Side-chain changes in a nanobody designed against a Pseudomonas cupin domain-containing protein

The starting design was a 117-residue nanobody (VHH), modelled against strands and loops of a cupin domain-containing protein from Pseudomonas, with all three CDRs and part of its framework at the interface. All structures and effects described here were computed from predictions of the complex, and none was measured. Residues are numbered sequentially along each chain, not by an antibody scheme.

Target sequence: MSRPENDFASLCPSGDGPLTTIRVGSHYRTSAQVTWQPCIGAPGFWIKPLYCDDRHGERSFLMRVDPGAVATLHSHPTEFEQLFVVEGTFYDQNQTMVAGDYCCRAPGAKHTGGSENGAVLFVTYTSR

Starting nanobody: EVQLVESGGGLVQTGGSLRLSCTASGSISDFFLIGWYRQVPGTQYELVAGIFSGDITSYEDSVKGRFTISRDNAKNTLYLQMNSLKPEDTGMYYCAGRARGKRGPSWGQGTQVTVSS

Computed backbone of the complex, before any changes:
Amino acid sequence: MSRPENDFASLCPSGDGPLTTIRVGSHYRTSAQVTWQPCIGAPGFWIKPLYCDDRHGERSFLMRVDPGAVATLHSHPTEFEQLFVVEGTFYDQNQTMVAGDYCCRAPGAKHTGGSENGAVLFVTYTSR
Amino acid sequence: EVQLVESGGGLVQTGGSLRLSCTASGSISDFFLIGWYRQVPGTQYELVAGIFSGDITSYEDSVKGRFTISRDNAKNTLYLQMNSLKPEDTGMYYCAGRARGKRGPSWGQGTQVTVSS
Repeated sequence: MSRPENDFASLCPSGDGPLTTIRVGSHYRTSAQVTWQPCIGAPGFWIKPLYCDDRHGERSFLMRVDPGAVATLHSHPTEFEQLFVVEGTFYDQNQTMVAGDYCCRAPGAKHTGGSENGAVLFVTYTSR
Repeated sequence: EVQLVESGGGLVQTGGSLRLSCTASGSISDFFLIGWYRQVPGTQYELVAGIFSGDITSYEDSVKGRFTISRDNAKNTLYLQMNSLKPEDTGMYYCAGRARGKRGPSWGQGTQVTVSS
């Protein structure tokens, strides 16, 4: 089980709120109108929830990484993670990624995360 | 180009200790992450312990409390103190650093650690 400070999936609002939609049609979110929320346990990491469907294990959000912020080694035991760098530079223990770059992580894959100069990512989790 | 050279590996019994050293040909303070990786057969290299900018340390769960990473910037040397060693700690250990402008790690050549039961 991931340490609480490294479980980014638990920071997404859950339940039947406005961000949870039915399984048909389209769902829209204007990110400029969503407030950055701090990731508890991950100083310098912030999220904007875009879509959360806890029943189907689906979460999507923007993640902002402040300059110098570090997430130490962690994993997501049941989540398939996909990330896309929207702006800036994001690194993990193996790769440095710039805007336009993509990474996915199998459930349980151990990784770090950080940015020297700041980054914004689009991130999805799918429960597996 | 900064070269990384590991030393201190060897054969040790379960419960024993080893101290790995990694000496750099240049400044190790220029790496935003420098650490020790090990290769598990059939997998990628895994970060065992690392030091990030700001002296933030990180450890793989299976080594927490047993391994301690440290560095001496004046000597351009990174250390890994390995205590309470177990057979599952057996592997090739690599010193590696993450530098600005490079997509991946700068690797050393590795040092073998073998823990007998």

In CDR1, F32 lay against target Y91 and E116, and L33 against target Q93, which framework residues Y37 and L47 also engaged. CDR2 covered target V70, T72, L73, Y91 and T112 through F52, I56 and S58. CDR3 ran along target residues D92 to T96, and the binder's E60, R100 and R103 formed salt bridges with target K110, E116 and D101, respectively. Each step changed the nanobody and was compared with the parent sequence, the best design up to that point.

Step 1, S58K+R100H+R103L, was predicted to destabilize the complex greatly, and no reliable binding mode emerged. S58 had hydrogen-bonded to the backbone of target L73, while the arginines had paired with target E116 and D101. Leucine is uncharged and histidine mostly so, making lost charge pairing a plausible cause.

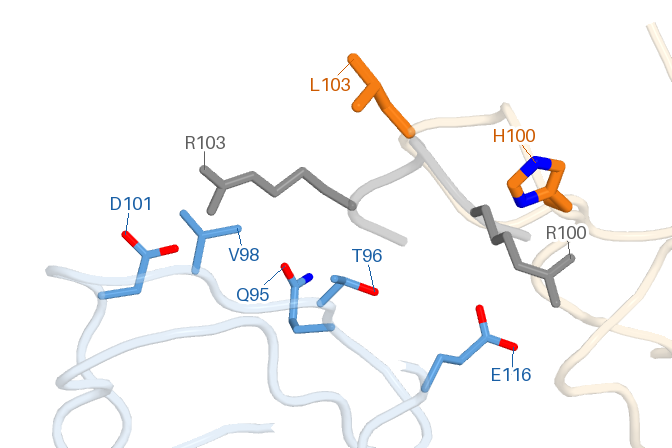
R103L and R100H, overlaid on the parent's pose near target T96, D101 and E116, with old side chains gray, new ones orange and target residues blue. Each close-up shows one of several predicted models, with close polar atoms joined by dashes; the text follows the consensus of the predictions, so the two can differ.

With F52I+R98S+P105G in step 2, predicted affinity decreased sharply and the nanobody could not be placed with certainty. F52 had covered target V70, Y91 and T112, R98 had hydrogen-bonded to target D92 and T96, and P105 had rested against target N94. Each replacement was smaller, which may have left too little complementary surface.

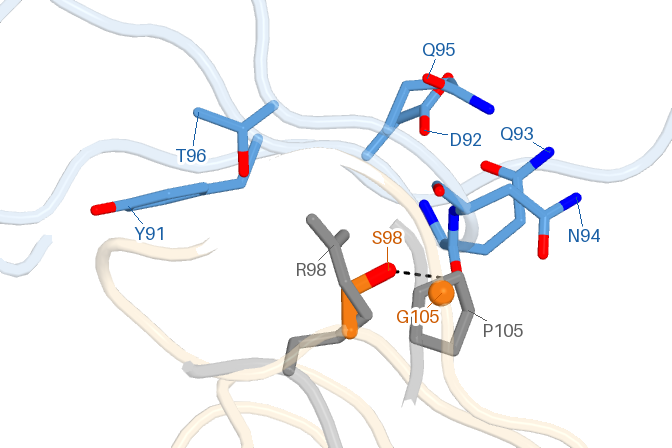
R98S and P105G beside target residues Y91 to T96.

Step 3 introduced F32S+R98N+R103K, and the modelled interface deteriorated markedly. S32 retained contact with target Y91 and E116, adding a hydrogen bond to the latter, and K103 preserved the arginine's bonds to target T96 and D101. N98, however, only grazed the segment that R98 had gripped. Lost packing there, including against target Q95, was the most visible deficit, though not a proven cause.

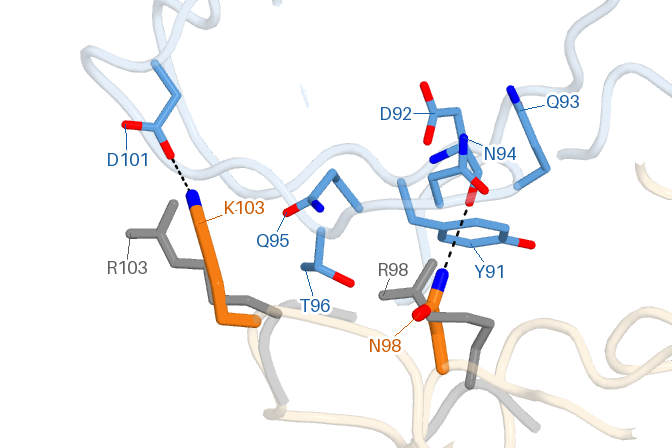
R98N and R103K with target D92, Q95, T96 and D101.

A large decrease in predicted affinity followed I56T+R100K+R103A in step 4, with no dependable model of the complex. Threonine put a polar group where I56 had met the nonpolar target V70, and alanine could not replace the salt bridge to target D101. Lysine kept the charge at position 100, but its effect could not be separated.

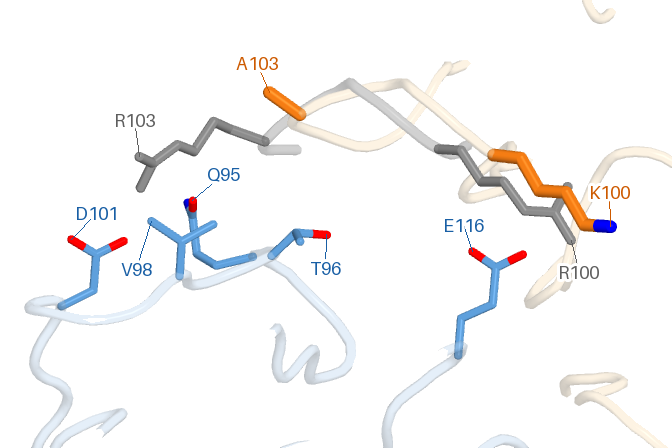
R103A and R100K near target T96, D101 and E116.

In step 5, R98L+G104R left predicted affinity essentially unchanged, and the starting design remained the parent. L98 gave up the hydrogen bonds to target D92 and T96 but stayed against target Q95. R104 hydrogen-bonded to that glutamine, where glycine had only brushed target N94, and binder S53 gained a hydrogen bond to target E116. Gains and losses may have balanced.

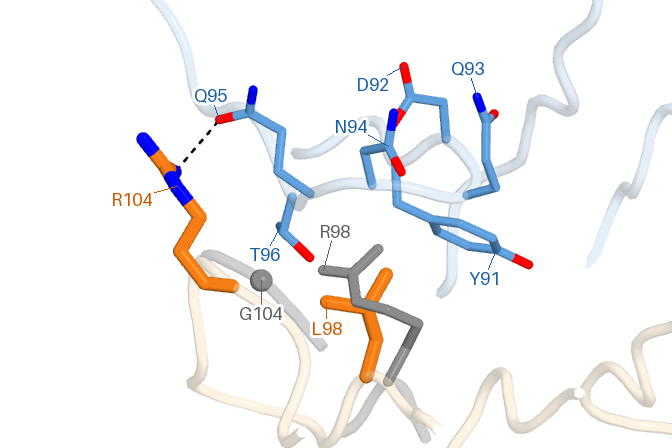
R98L and G104R around target D92, N94, Q95 and T96.

F32N+F52V+S58Q, in step 6, was predicted to destabilize the complex severely, leaving its geometry uncertain. The aromatic rings that had flanked target Y91 were both removed, and a longer side chain replaced the serine beside target T72 and L73. Reduced nonpolar coverage or crowding could have been responsible.

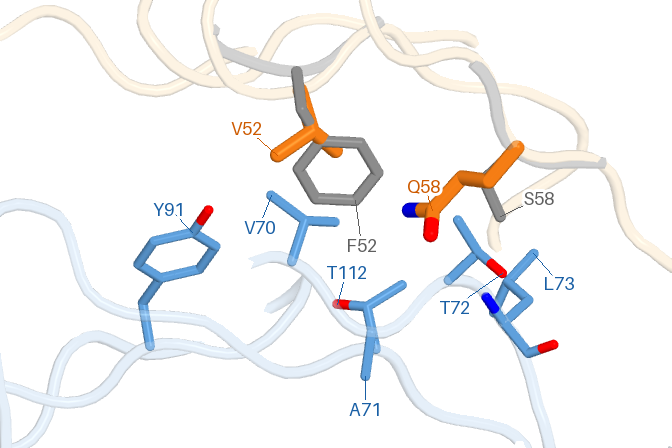
F52V and S58Q, superimposed on the parent's pose by target V70, T72, L73, Y91 and T112.

Step 7 combined L33F+S58G, and predicted affinity decreased steeply, without a trustworthy binding mode. Phenylalanine may have been too bulky for the place L33 occupied against target Q93, while glycine removed the side chain that had met target T72.

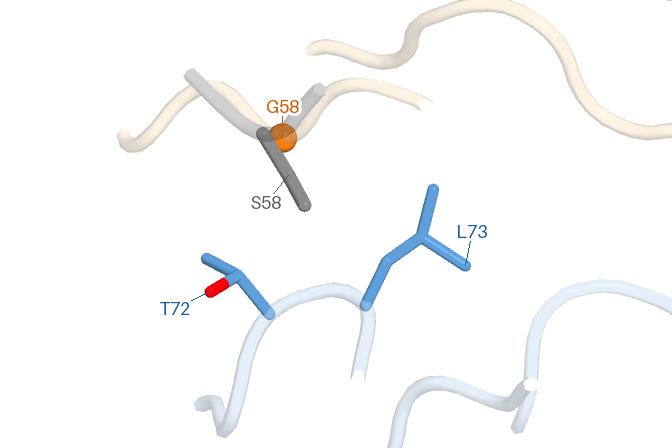
S58G next to target T72 and L73.

After F32H+F52Y+P105T in step 8, the modelled interface deteriorated badly and no arrangement was predicted with confidence. Each change added polarity to a packing position: 32 and 52 around target Y91, and 105 at target N94. Keeping aromatic rings was not enough in this combination, perhaps because burying unpaired polar groups is costly.

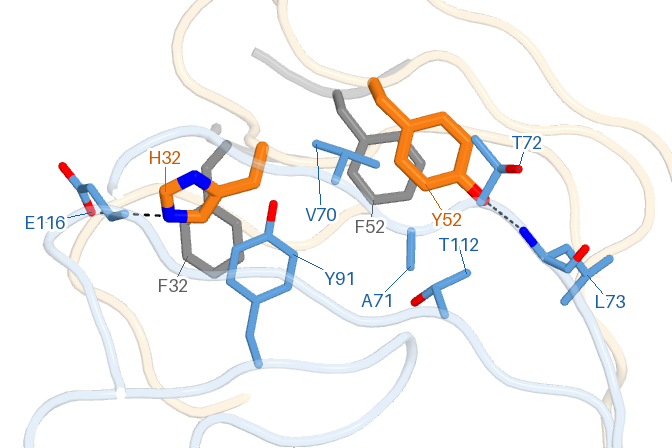
F52Y and F32H with target V70, Y91, T112 and E116.

In step 9, I56V+G104R+P105L decreased predicted affinity. V56 still met target V70, but L105 touched target N94 more loosely than proline had, and R104 only skimmed it, without the bond to target Q95 seen in step 5. New contacts from L33 to target Y91 and from R98 to the backbone of target N94 apparently did not compensate.

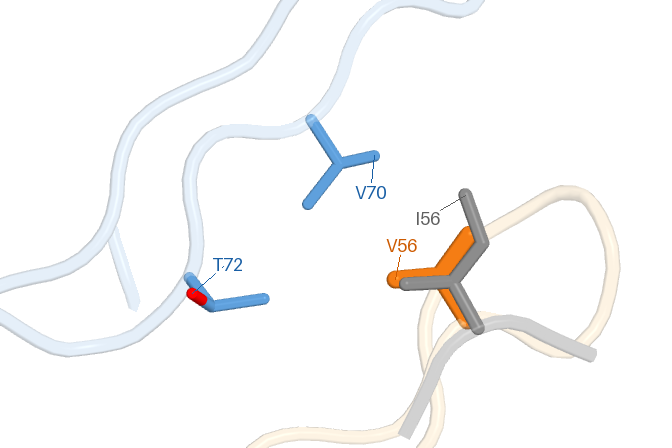
I56V beside target V70 and T72.

Step 10 made F32L+G54N, and the modelled interface improved, so this design became the parent sequence. L32 kept the phenylalanine's contacts with target Y91 and E116, showing that a ring was not required. N54 came lightly against target G68 and V70, where glycine had made no steady contact, and R98 gained packing against target Q93 and N94. A subtly closer fit was plausible, but neither change could be credited alone.

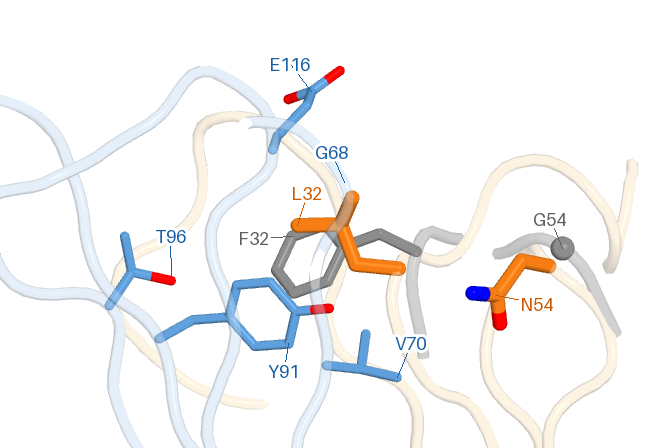
F32L and G54N with target G68, V70, Y91 and E116.

L32D+L33K+S58E, in step 11, was predicted to destabilize the complex strongly, and no credible placement was found. Charges replaced the leucines that had lain against target Y91, E116 and Q93, as well as the serine at target L73. D32 may also have been repelled by target E116.

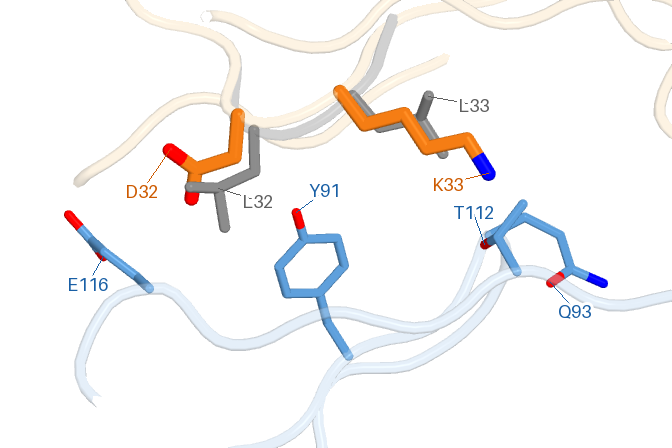
L33K and L32D, overlaid on the parent's pose near target Y91, Q93 and E116.

With S58A+R103S in step 12, the modelled interface deteriorated substantially. A58 touched target T72 and L73 but lacked the hydrogen bond to the L73 backbone. S103 kept its main-chain bond to target T96 but lost the salt bridge to target D101, and binder E60 no longer packed against target K110. Mere contact seemed a poor substitute for these polar interactions.

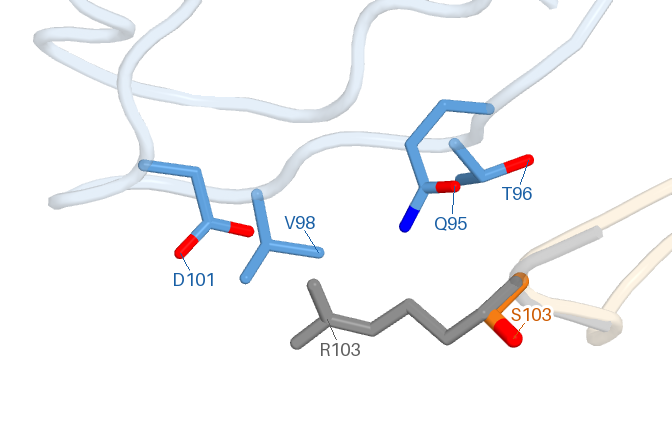
R103S near target T96 and D101.

Step 13, L32N+S58N, brought a large decrease in predicted affinity. N32 still met target Y91 but no longer E116, whereas N58 preserved the hydrogen bond to the backbone of target L73. Although R98 gained a bond to the backbone of target N94, framework residues L47 and E60 lost packing against target L73 and K110, suggesting a slight displacement of the nanobody.

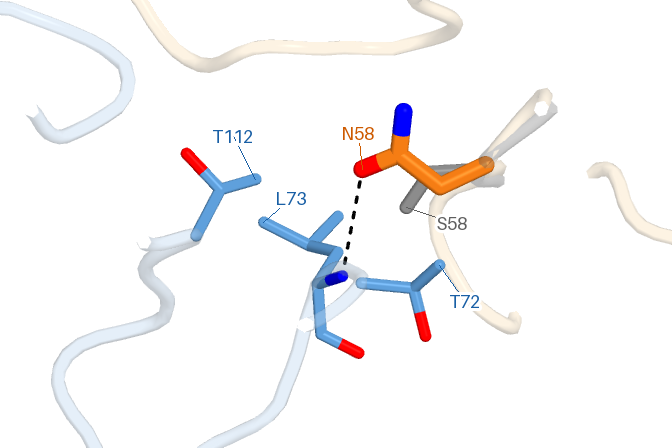
S58N with target T72, L73 and T112.

The modelled interface deteriorated considerably with L33H+I56W in step 14. H33 only skimmed target Q93, where leucine had been seated. W56 reached beyond target V70 to P4 and P43, and binder K64 gained a salt bridge to target E5. Meanwhile L47 lost its contact with target Q93 and R98 its bond to target D92, so peripheral gains apparently came at the expense of the central loop.

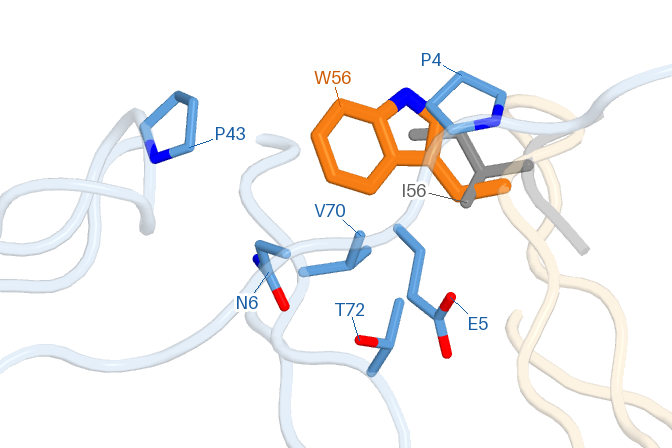
I56W among target P4, E5, P43 and V70.

In step 15, K102H+G104H was predicted to destabilize the complex. H102 maintained the backbone hydrogen bond to target T96, and H104 added a bond to target Q95, which glycine had hardly reached. R98 lost contact with target Q93 and position 102 gave up most of its charge, but the contacts offered no clear explanation.

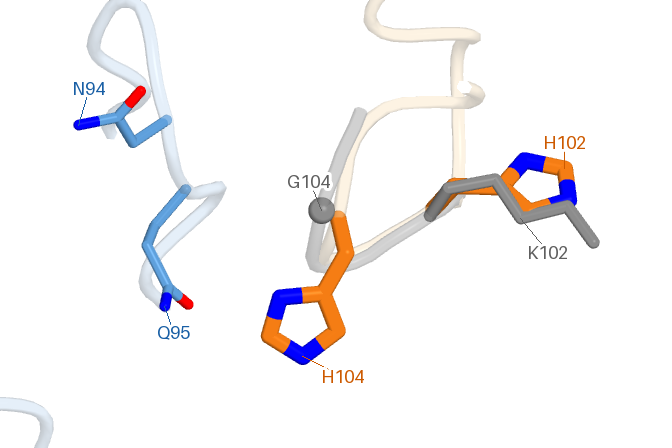
G104H and K102H near target N94 and Q95.

I56V+Y59L, in step 16, made no appreciable difference to the modelled interface and was not retained. Valine met target V70 as isoleucine had, and L59 was as marginal to target L73 as tyrosine had been.

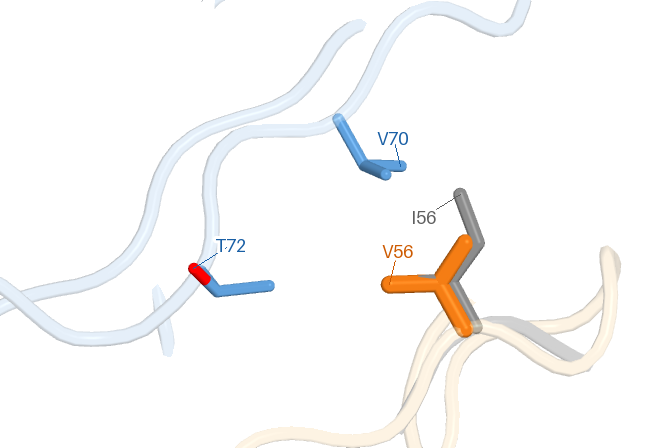
I56V with target V70 and T72.

Step 17 introduced I56V+R98L+P105L, which increased predicted affinity and gave a new parent sequence. V56 and L105 maintained the contacts with target V70 and N94. L98 surrendered the arginine's hydrogen bonds and its packing against target Q93 and N94, but lay against target Y91 and Q95. R103 added a bond to the backbone of target T96, while Y37 lost packing against target Q93. Nonpolar coverage of Y91 may have helped, but each change had appeared earlier without a gain, so the benefit probably depended on context.

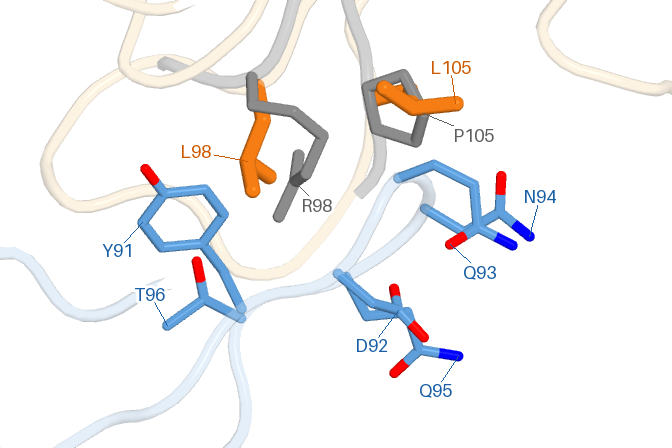
R98L and P105L along target residues Y91 to T96.

With S58R+R103M in step 18, predicted affinity decreased heavily and the binding mode became uncertain. Methionine could not reproduce the salt bridge to target D101, and arginine may have been too large for the serine's place beside target T72 and L73.

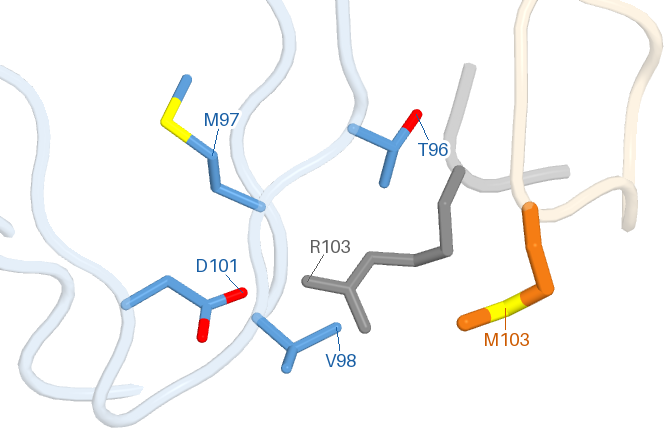
R103M, superimposed on the parent's pose by target T96, M97, V98 and D101.

The best design was that of step 17, carrying F32L+G54N+I56V+R98L+P105L. Its interface was modelled with confidence, and its predicted affinity was far higher than that of the starting design.

Final nanobody: EVQLVESGGGLVQTGGSLRLSCTASGSISDFLLIGWYRQVPGTQYELVAGIFSNDVTSYEDSVKGRFTISRDNAKNTLYLQMNSLKPEDTGMYYCAGLARGKRGLSWGQGTQVTVSS

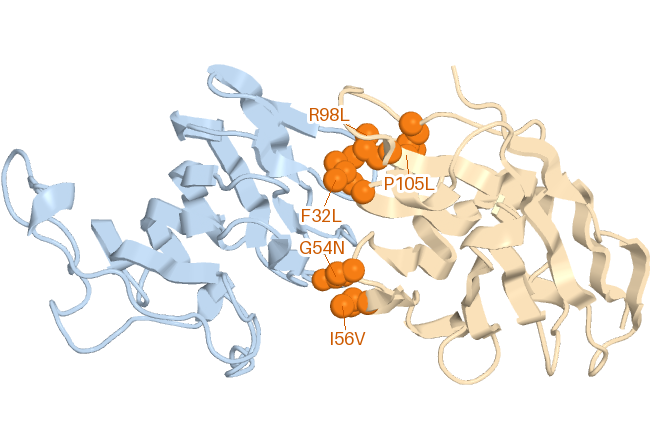
The whole final complex, with the target pale blue, the nanobody pale orange and side chains that differ from the start as orange spheres.

Overall, the predictions favored a nonpolar center bordered by specific polar interactions. Around target Y91 and V70, they favored leucine at binder positions 32 and 98, phenylalanine at 52, and valine or isoleucine at 56. The target loop containing Q93 and N94 was served by L33, Y37, L47 and L105. Around this center, the preferred design kept S58 bonded to the backbone of target L73, the main chain of K102 and R103 bonded to target T96, and E60, R100 and R103 paired with target K110, E116 and D101.

The predictions disfavored polar or charged residues at position 32, tryptophan or threonine at 56, and every tested replacement of L33, F52, S58, R100 or R103. Changes were always made in groups, so these preferences remain inferences. Extra hydrogen bonds or peripheral contacts were not enough by themselves, and the computed gains came from modest reshaping that preserved the salt bridges and the hold on the target backbone at L73 and T96.